# Reading a nanobody's interface with a family I36 peptidase inhibitor

The target is a peptidase inhibitor of family I36 from Sphaerisporangium: MVLSAASLAVSTGVLGMGTAHAAYSECNSSPQRLCLWDGSNGTGAKYEYGGDWSGCVNVVSTWNDRISSAYNRMSIPVTLYQHANCSGGISYFRQGISGNVGGGIGNKVTSIWFGY

The starting binder is a nanobody of 121 residues: QVQLVESGGGLVQAGGSLRLSCAASGFTISDYYMWWYRQAPGKEREWVAAINYDGSYTWYADSVKGRFTISRDNAKNTVYLQMNSLKPEDTAVYYCNVLMVDDDGYAPQYWGQGTQVTVSA

Predicted structure:
């Protein structure tokens, strides 16, 4: 029984992984963007809204009712809405905030308001 | 306490116009974005229009662009929705809405009681 040293050597950076927290750190701020994940705590698949956004945007059908966490790296707040066309329950993410979707609408987000 | 009171609804023929008002009390609207929503019978409430704190920016749902105009008069603590070229599909209860961020970063919504708009063919 011999494990490949190459596989473990590739993992040497993993042994130092305590210094690199993966999920939310994958959301770049240049350009500004909103990052969304289908898992809690910035885990799972990611969807991004990069650049300038304003007003109400419906989530694409493949991401409807999937959003479990977010990291808002835009210069404006965003509000996640339970229903299409910015209706229903909300989860508010001010600038610079990351976290799980609150307000009881985790995995129920259908639209996003970009702005105050 | 925050209160929003809508008025100006009524019965109108298709192609007609109405102007809705939303009188706010318990807070100063000049510090907030303001929204109009509507809800037709058996449908989910849907966003219609929004306006920033000084009126320099406005946003509209695609279904009302070019026909509806949101405005505000901060001195009167009132928001308006001018609705032109009305269609039967615009029949709904219209609601004024504000999203207020508290000191802890939560953003409760406040709603008025609504005003009925009925557009007959």
């Amino acid at each position: 029984m011999v494990l490949s040293a190459a596989s473990l050597a590739v993992s040497t950076g993993v042994l130092g992984m305590g210094t690199a927290h993966a999920a939310y750190s994958e959301c770049n701020s240049s350009p500004q963007r909103l990052c969304l994940w289908d898992g809690s705590n910035g885990t799972g698949a990611k969807y991004e809204y990069g650049g300038d956004w304003s007003g109400c945007v419906n989530v694409v059908s493949t991401w409807n009712d999937r959003i479990s966490s977010a990291y808002n790296r835009m210069s404006i707040p965003v509000t996640l809405y339970q229903h299409a066309n910015c209706s229903g329950g909300i989860s508010y993410f001010r600038q610079g905030i990351s976290g799980n979707v609150g307000g009881g609408i985790g995995n129920k987000v259908t639209s996003i308001w970009f702005g105050y | 306490q925050v209160q929003l009171v809508e008025s100006g609804g009524g019965l109108v023929q298709a192609g007609g116009s109405l102007r809705l008002s939303c009188a706010a009390s318990g807070f100063t609207i000049s510090d907030y974005y303001m929204w109009w929503y509507r809800q037709a019978p058996g449908k989910e409430r849907e966003w219609v229009a929004a306006i920033n704190y000084d009126g320099s920016y406005t946003w509209y749902a695609d279904s009302v662009k070019g026909r509806f105009t949101i405005s505000r008069d901060n001195a009167k603590n009132t928001v308006y929705l001018q609705m032109n070229s009305l269609k039967p599909e615009d029949t709904a209860v219209y609601y004024c809405n504000v999203l207020m961020v508290d000191d802890d970063g939560y953003a409760p919504q406040y709603w008025g009681q609504g005003t009925q708009v009925t557009v007959s063919a």

The site combines strands and loops. Target Trp113 meets binder Trp35, Trp47, Ala50 and Trp59, while the target loop from Asn85 to Ser87 forms hydrogen bonds with the nanobody's framework. Among the binder's recognition loops, CDR1 reaches target Tyr116, and CDR3 lies across target Ile90 and Tyr92. Numbering is sequential along each chain.

All structures here are computed, and every outcome is inferred from them, with nothing measured. Each mutant alters the binder and is compared with the parent sequence, the best design so far.

## Tyrosine 33 to leucine

Tyr33 in CDR1 rests against target Tyr116. Can leucine stand in for its ring?

The substitution is expected to hurt, so tyrosine stays. No reliable pose emerges, which leaves the reason uncertain, but hydrophobicity alone seems insufficient here.

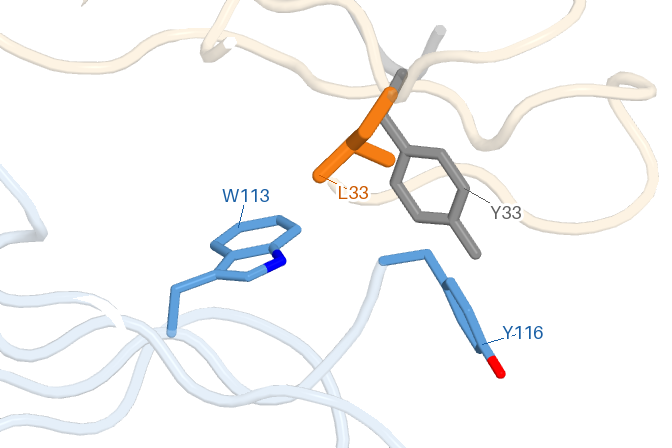
Tyrosine 33 to leucine, with the old side chain in gray, the new one in orange, and target Trp113 and Tyr116 in blue. Only one of the repeated predictions is pictured each time, with dashes for its possible hydrogen bonds; the text follows the consensus of the predictions, so the two can differ.

## Leucine 99 to tyrosine

Leu99 in CDR3 only grazes target Thr79 and Ile90. What happens when a larger tyrosine takes its place?

This is expected to hurt badly, and leucine is kept. The mutant cannot be placed with confidence, perhaps because a light contact need not mean there is room for a rigid ring.

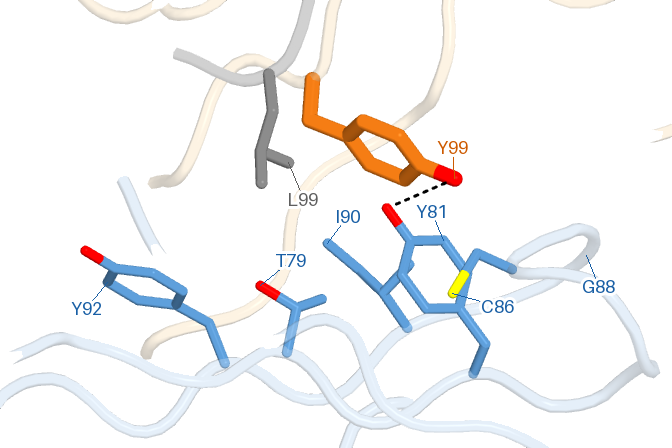
Leucine 99 to tyrosine, with target residues including Thr79, Tyr81, Ile90 and Tyr92.

## Tyrosine 33 to threonine

Suppose Tyr33 trades its packing against target Tyr116 for the small, polar side chain of threonine. Does the binder gain or lose?

Threonine is expected to help, and it enters the parent sequence. It forms a hydrogen bond to the backbone of target Tyr116, suggesting that a short side chain puts a hydroxyl where the target can use it.

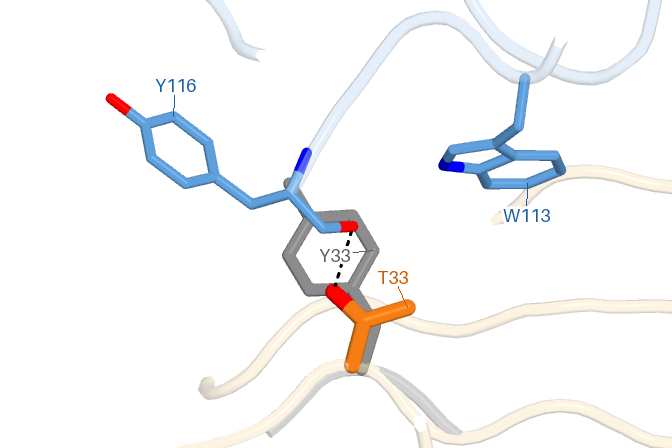
Tyrosine 33 to threonine, beside target Trp113 and Tyr116.

## Threonine 33 to valine

Thr33 now bonds to the backbone of target Tyr116. Will valine, with nearly the same shape, serve as well?

Valine is expected to hurt severely, so threonine remains. The complex has no dependable pose. Because valine puts a methyl in place of the hydroxyl, the missing hydrogen bond is the likely cause.

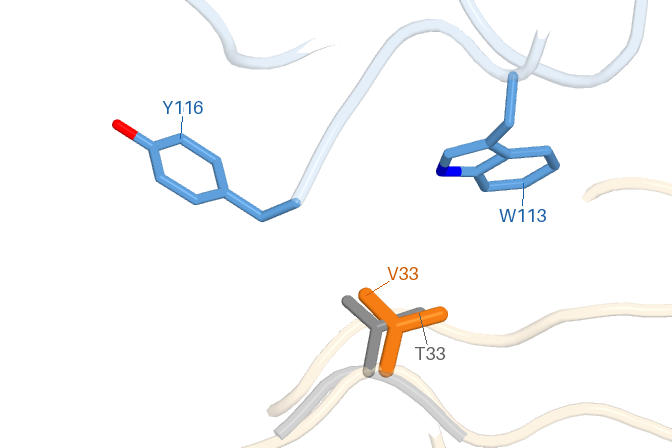
Threonine 33 to valine, beside target Trp113 and Tyr116.

## Methionine 100 to threonine

Met100 in CDR3 makes no lasting contact with the target. Does changing it to threonine matter?

The change is expected to hurt greatly and is dropped. The binder's placement becomes uncertain, which the contacts do not explain. Methionine may support the shape of the loop.

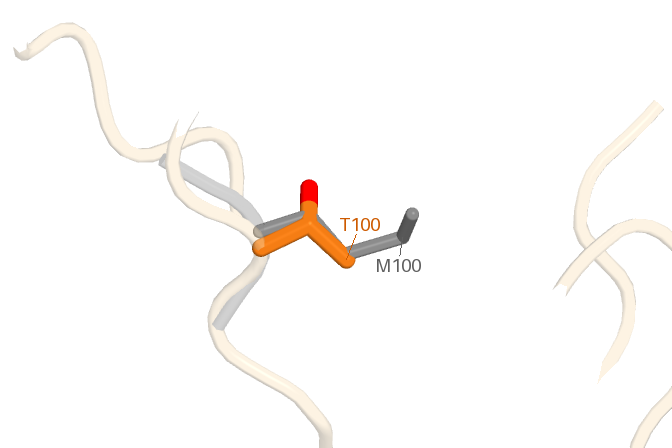
Methionine 100 to threonine, with no target residue near enough to draw.

## Alanine 107 to leucine

Ala107 in CDR3 sits against target Tyr92. What does leucine's extra hydrophobic surface do?

It is expected to hurt, and alanine stays. Leu107 reaches both Ile90 and Tyr92 of the target, but binder Gln109 loses a hydrogen bond that the parent sequence makes to the backbone of target Gly88. The added bulk may shift its neighbour.

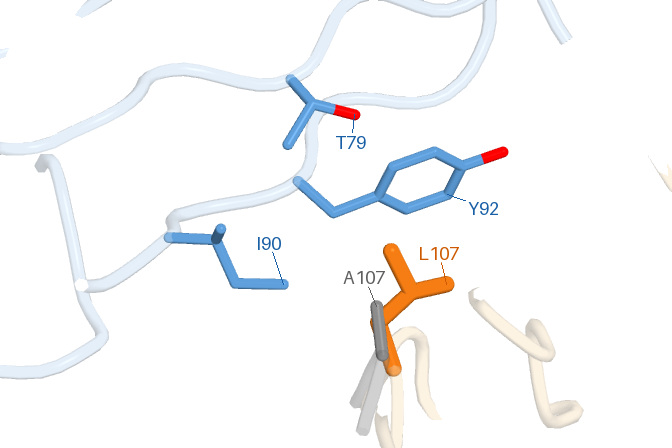
Alanine 107 to leucine, near target Thr79, Ile90 and Tyr92.

## Tryptophan 35 to phenylalanine and proline 108 to threonine

Trp35 in CDR1 leans on target Trp113, while Pro108 in CDR3 has no stable partner on the target. How do phenylalanine at 35 and threonine at 108 fare together?

The pair is expected to help greatly, and both are carried forward. Phe35 still meets target Trp113, and Thr108 brushes target Ile90. A smaller ring may fit better, or removing proline may relax the loop, but neither substitution can be credited alone.

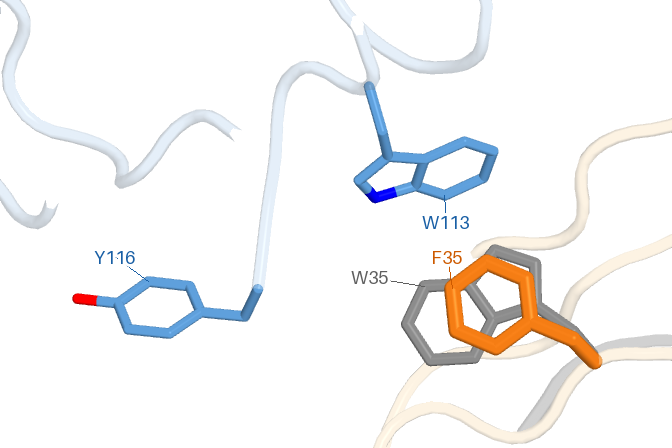
Tryptophan 35 to phenylalanine, beside target Trp113 and Tyr116.

## Phenylalanine 35 to glycine and tryptophan 59 to leucine

Phe35 touches target Trp113. So does Trp59 in CDR2, which also covers target Ser54 and Gly55 and hydrogen bonds to that serine. What if they become glycine and leucine, respectively?

Together they are expected to hurt badly, and both rings are retained. No convincing pose is found, plausibly because so much aromatic packing around target Trp113 is removed at once.

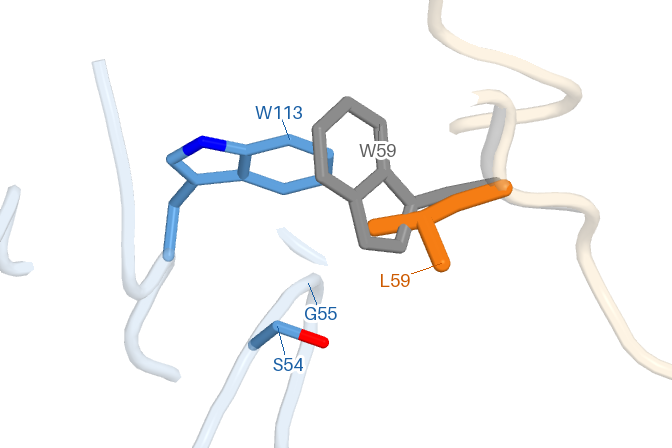
Tryptophan 59 to leucine near target Ser54, Gly55 and Trp113, with the mutant laid onto the earlier design's pose.

## Threonine 108 to isoleucine

Thr108 makes only a glancing contact with target Ile90. How does a hydrophobic isoleucine compare?

Isoleucine is expected to hurt, leaving the parent sequence unchanged. It finds no consistent target contact. So small a difference explains little, though a polar residue may suit this part of the loop.

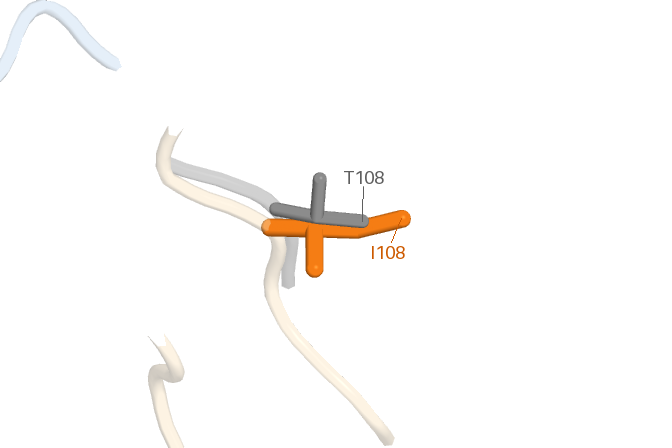
Threonine 108 to isoleucine, with no target residue close enough to show.

## Phenylalanine 35 to isoleucine and alanine 107 to aspartate

Phe35 lies against target Trp113, and Ala107 against target Tyr92. What comes of isoleucine at 35 with aspartate at 107?

This combination is expected to hurt severely and is set aside. Its pose is unresolved. Losing a flat ring could be responsible, as could pressing a charge against the target's tyrosine.

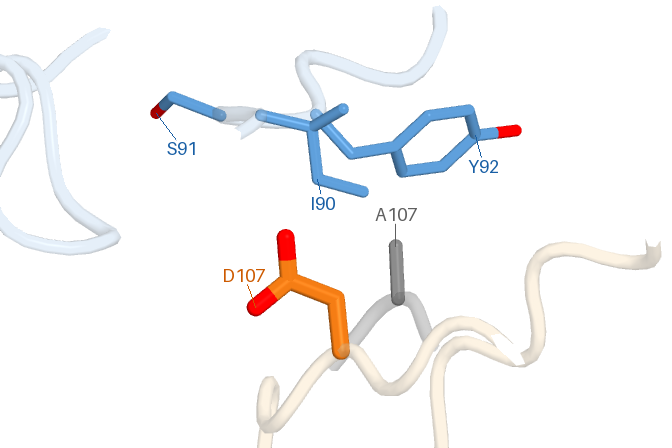
Alanine 107 to aspartate, near target Ile90, Ser91 and Tyr92.

## Threonine 33 to valine and leucine 99 to aspartate

Thr33 bonds to the backbone of target Tyr116, and Leu99 now nestles against target Thr79 and Tyr92. Where do valine at 33 and aspartate at 99 leave the binder?

They are expected to hurt greatly, and neither is kept. No trustworthy pose results. Burying aspartate could be costly, but valine alone fares poorly in an earlier mutant, so aspartate's share is unknown.

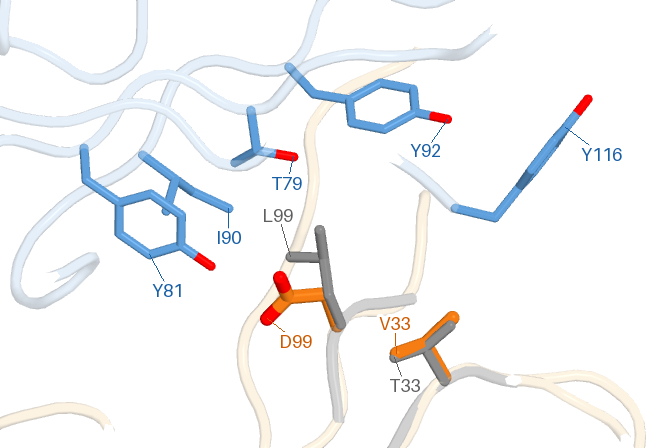
Leucine 99 to aspartate and threonine 33 to valine, laid onto the earlier design's pose, with target Thr79, Tyr81, Ile90, Tyr92 and Tyr116.

## Aspartate 103 to glutamate

Asp103 in CDR3 has no regular contact with the target. Does glutamate, with the same charge and a longer reach, change anything?

It is expected to make little difference, so aspartate stays. Glu103 just reaches target Arg94, while binder Leu99 loses its packing with target Thr79. These shifts may be minor, or may cancel.

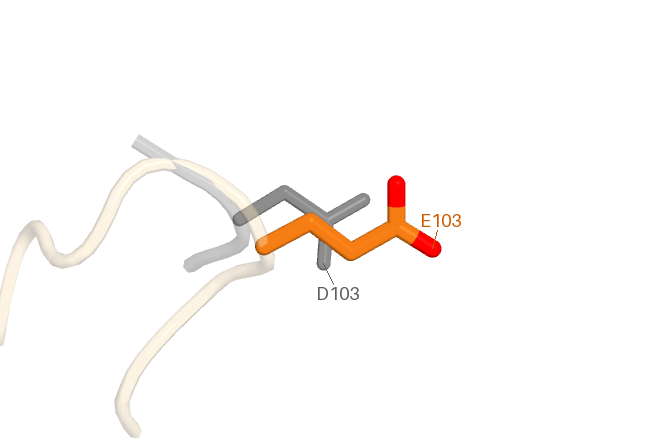
Aspartate 103 to glutamate, with no target residue within drawing distance.

## Threonine 33 to valine and threonine 108 to isoleucine

Thr33 holds its hydrogen bond to target Tyr116, and Thr108 skims target Ile90. What happens when valine at 33 and isoleucine at 108 arrive together?

The pairing is expected to hurt badly, and both threonines remain. Ile108 still grazes Ile90, while Val33 touches Tyr116 without the hydrogen bond. This fits the single mutants and suggests that packing cannot replace that bond.

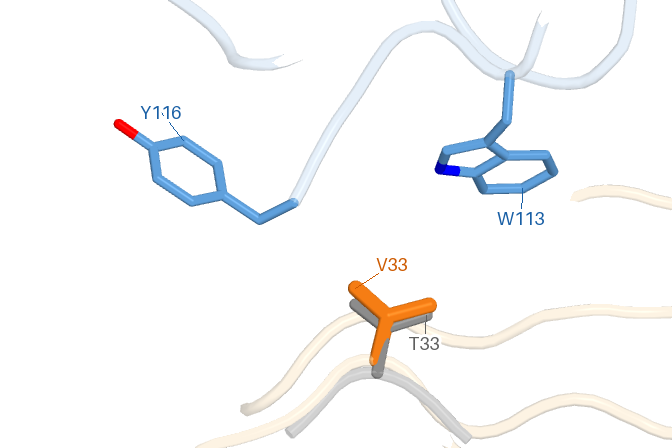
Threonine 33 to valine, with target Trp113 and Tyr116.

## Glycine 105 to aspartate

Gly105 in CDR3 lightly touches target Tyr92 and Arg94. What does giving it an aspartate side chain do?

Aspartate is expected to help and joins the parent sequence. It packs against both target residues and forms a salt bridge with Arg94. The likely benefit is a negative charge placed within easy reach of a positive one.

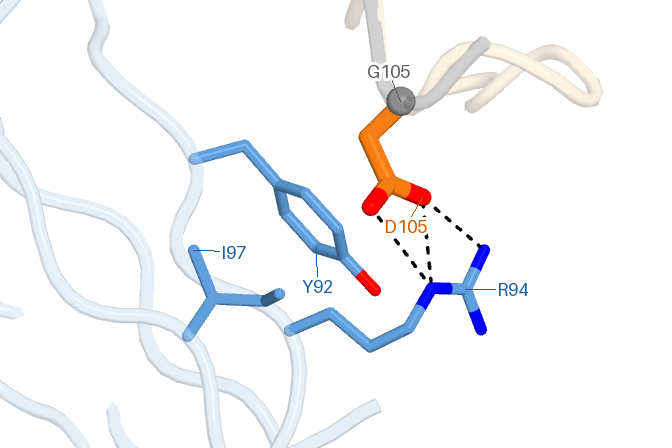
Glycine 105 to aspartate, near target Tyr92, Arg94 and Ile97.

## Valine 101 to tyrosine

Val101 in CDR3 presses on target Tyr92. How does a tyrosine fare opposite that ring?

It is expected to hurt severely, so valine is retained. Tyr101 still contacts target Tyr92, but binder Asp105 no longer does. The larger side chain may crowd the loop's arrangement there.

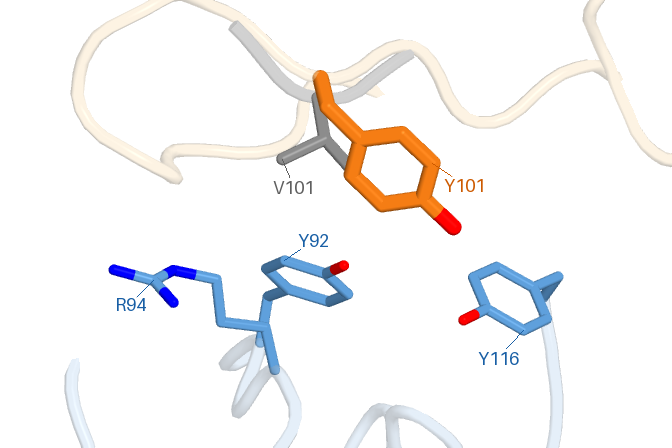
Valine 101 to tyrosine, near target Tyr92, Arg94 and Tyr116.

## Aspartate 102 to serine and glutamine 109 to methionine

In CDR3, Asp102 brushes target Arg94, while Gln109 rests on target Ile90 and bonds to the backbone of target Gly88. What follows from serine at 102 and methionine at 109?

The two are expected to hurt and are not adopted. Ser102 has no lasting target contact. Met109 packs against target Tyr81 and Ile90 but lacks the hydrogen bond, and binder Asp105 slips off target Tyr92. These losses may outweigh the new packing, though the substitutions cannot be judged separately.

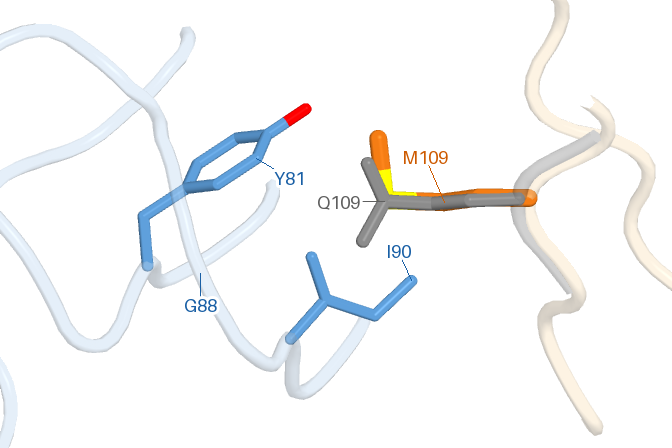
Glutamine 109 to methionine, near target Tyr81, Gly88 and Ile90.

## Alanine 50 to valine

Ala50 in CDR2 abuts target Trp113. What difference do valine's two extra carbons make?

They are expected to hurt greatly, and alanine stays. Val50 keeps the contact, but binder Trp59 loses its hydrogen bond and packing with target Ser54, and binder Asp105 loses its packing with target Tyr92. Extra bulk may act as a wedge that shifts the wider interface.

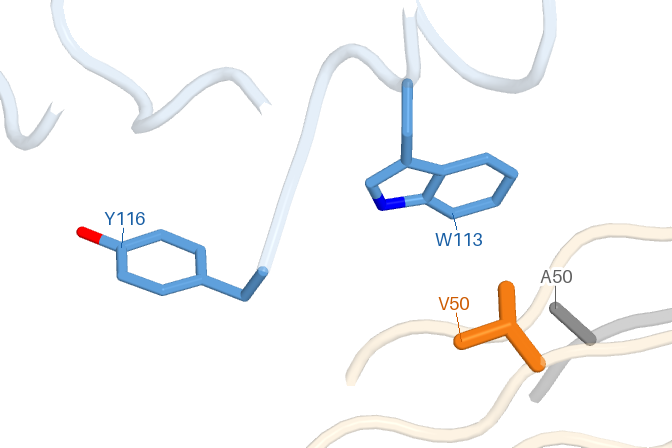
Alanine 50 to valine, beside target Trp113 and Tyr116.

## Threonine 33 to leucine and aspartate 102 to asparagine

Thr33 bonds to the backbone of target Tyr116, and Asp102 lies at the edge of target Arg94. How do leucine at 33 and asparagine at 102 compare?

These substitutions are expected to hurt badly, so the parent sequence stands. Leu33 packs against target Trp113 and Tyr116 without the hydrogen bond, and Asn102 makes no stable target contact. Losing the bond fits the other results at 33, though removing the charge may contribute.

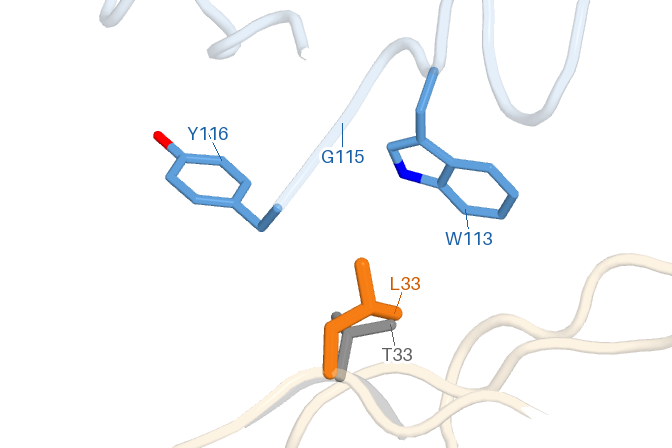
Threonine 33 to leucine, near target Trp113, Gly115 and Tyr116.

## The resulting design

The best design combines tyrosine 33 to threonine, tryptophan 35 to phenylalanine, glycine 105 to aspartate and proline 108 to threonine. Together they are expected to help greatly relative to the start, and the interface is predicted with confidence.

Its sequence is: QVQLVESGGGLVQAGGSLRLSCAASGFTISDYTMFWYRQAPGKEREWVAAINYDGSYTWYADSVKGRFTISRDNAKNTVYLQMNSLKPEDTAVYYCNVLMVDDDDYATQYWGQGTQVTVSA

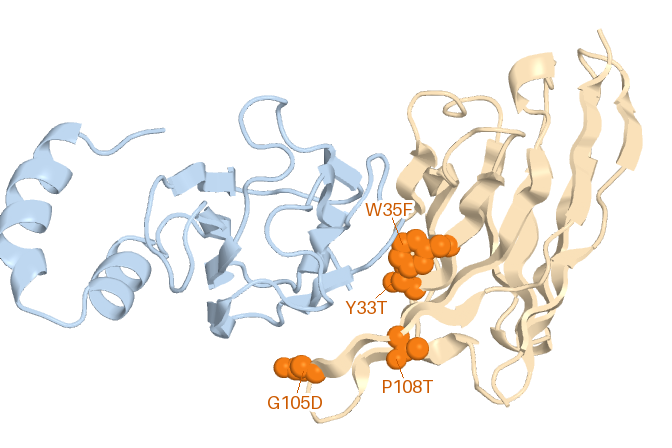
The whole final complex, with the target in pale blue, the binder in pale orange, and side chains that differ from the start as orange spheres.

## What this target wants from a binder

Around target Trp113, the predictions favor aromatic side chains at binder positions 35, 47 and 59, with a small alanine at 50. Binder Tyr37, Arg45 and Trp47 hold the target's Asn85 to Ser87 loop through hydrogen bonds, although no mutant tests them. Across target Thr79, Ile90 and Tyr92, the preferred binder residues are aliphatic: Leu99, Val101 and Ala107.

The favored polar groups have specific partners: binder Thr33 with the backbone of target Tyr116, binder Asp105 with target Arg94, and, less directly tested, binder Gln109 with the backbone of target Gly88. The binder's Met100 and Thr108 also appear worth keeping despite little or no contact.

The predictions argue against a purely hydrophobic residue at 33 and against extra bulk at 50, 99, 101 or 107. A larger side chain can keep or extend its own contacts while costing other residues theirs, so each substitution is best judged across the whole interface.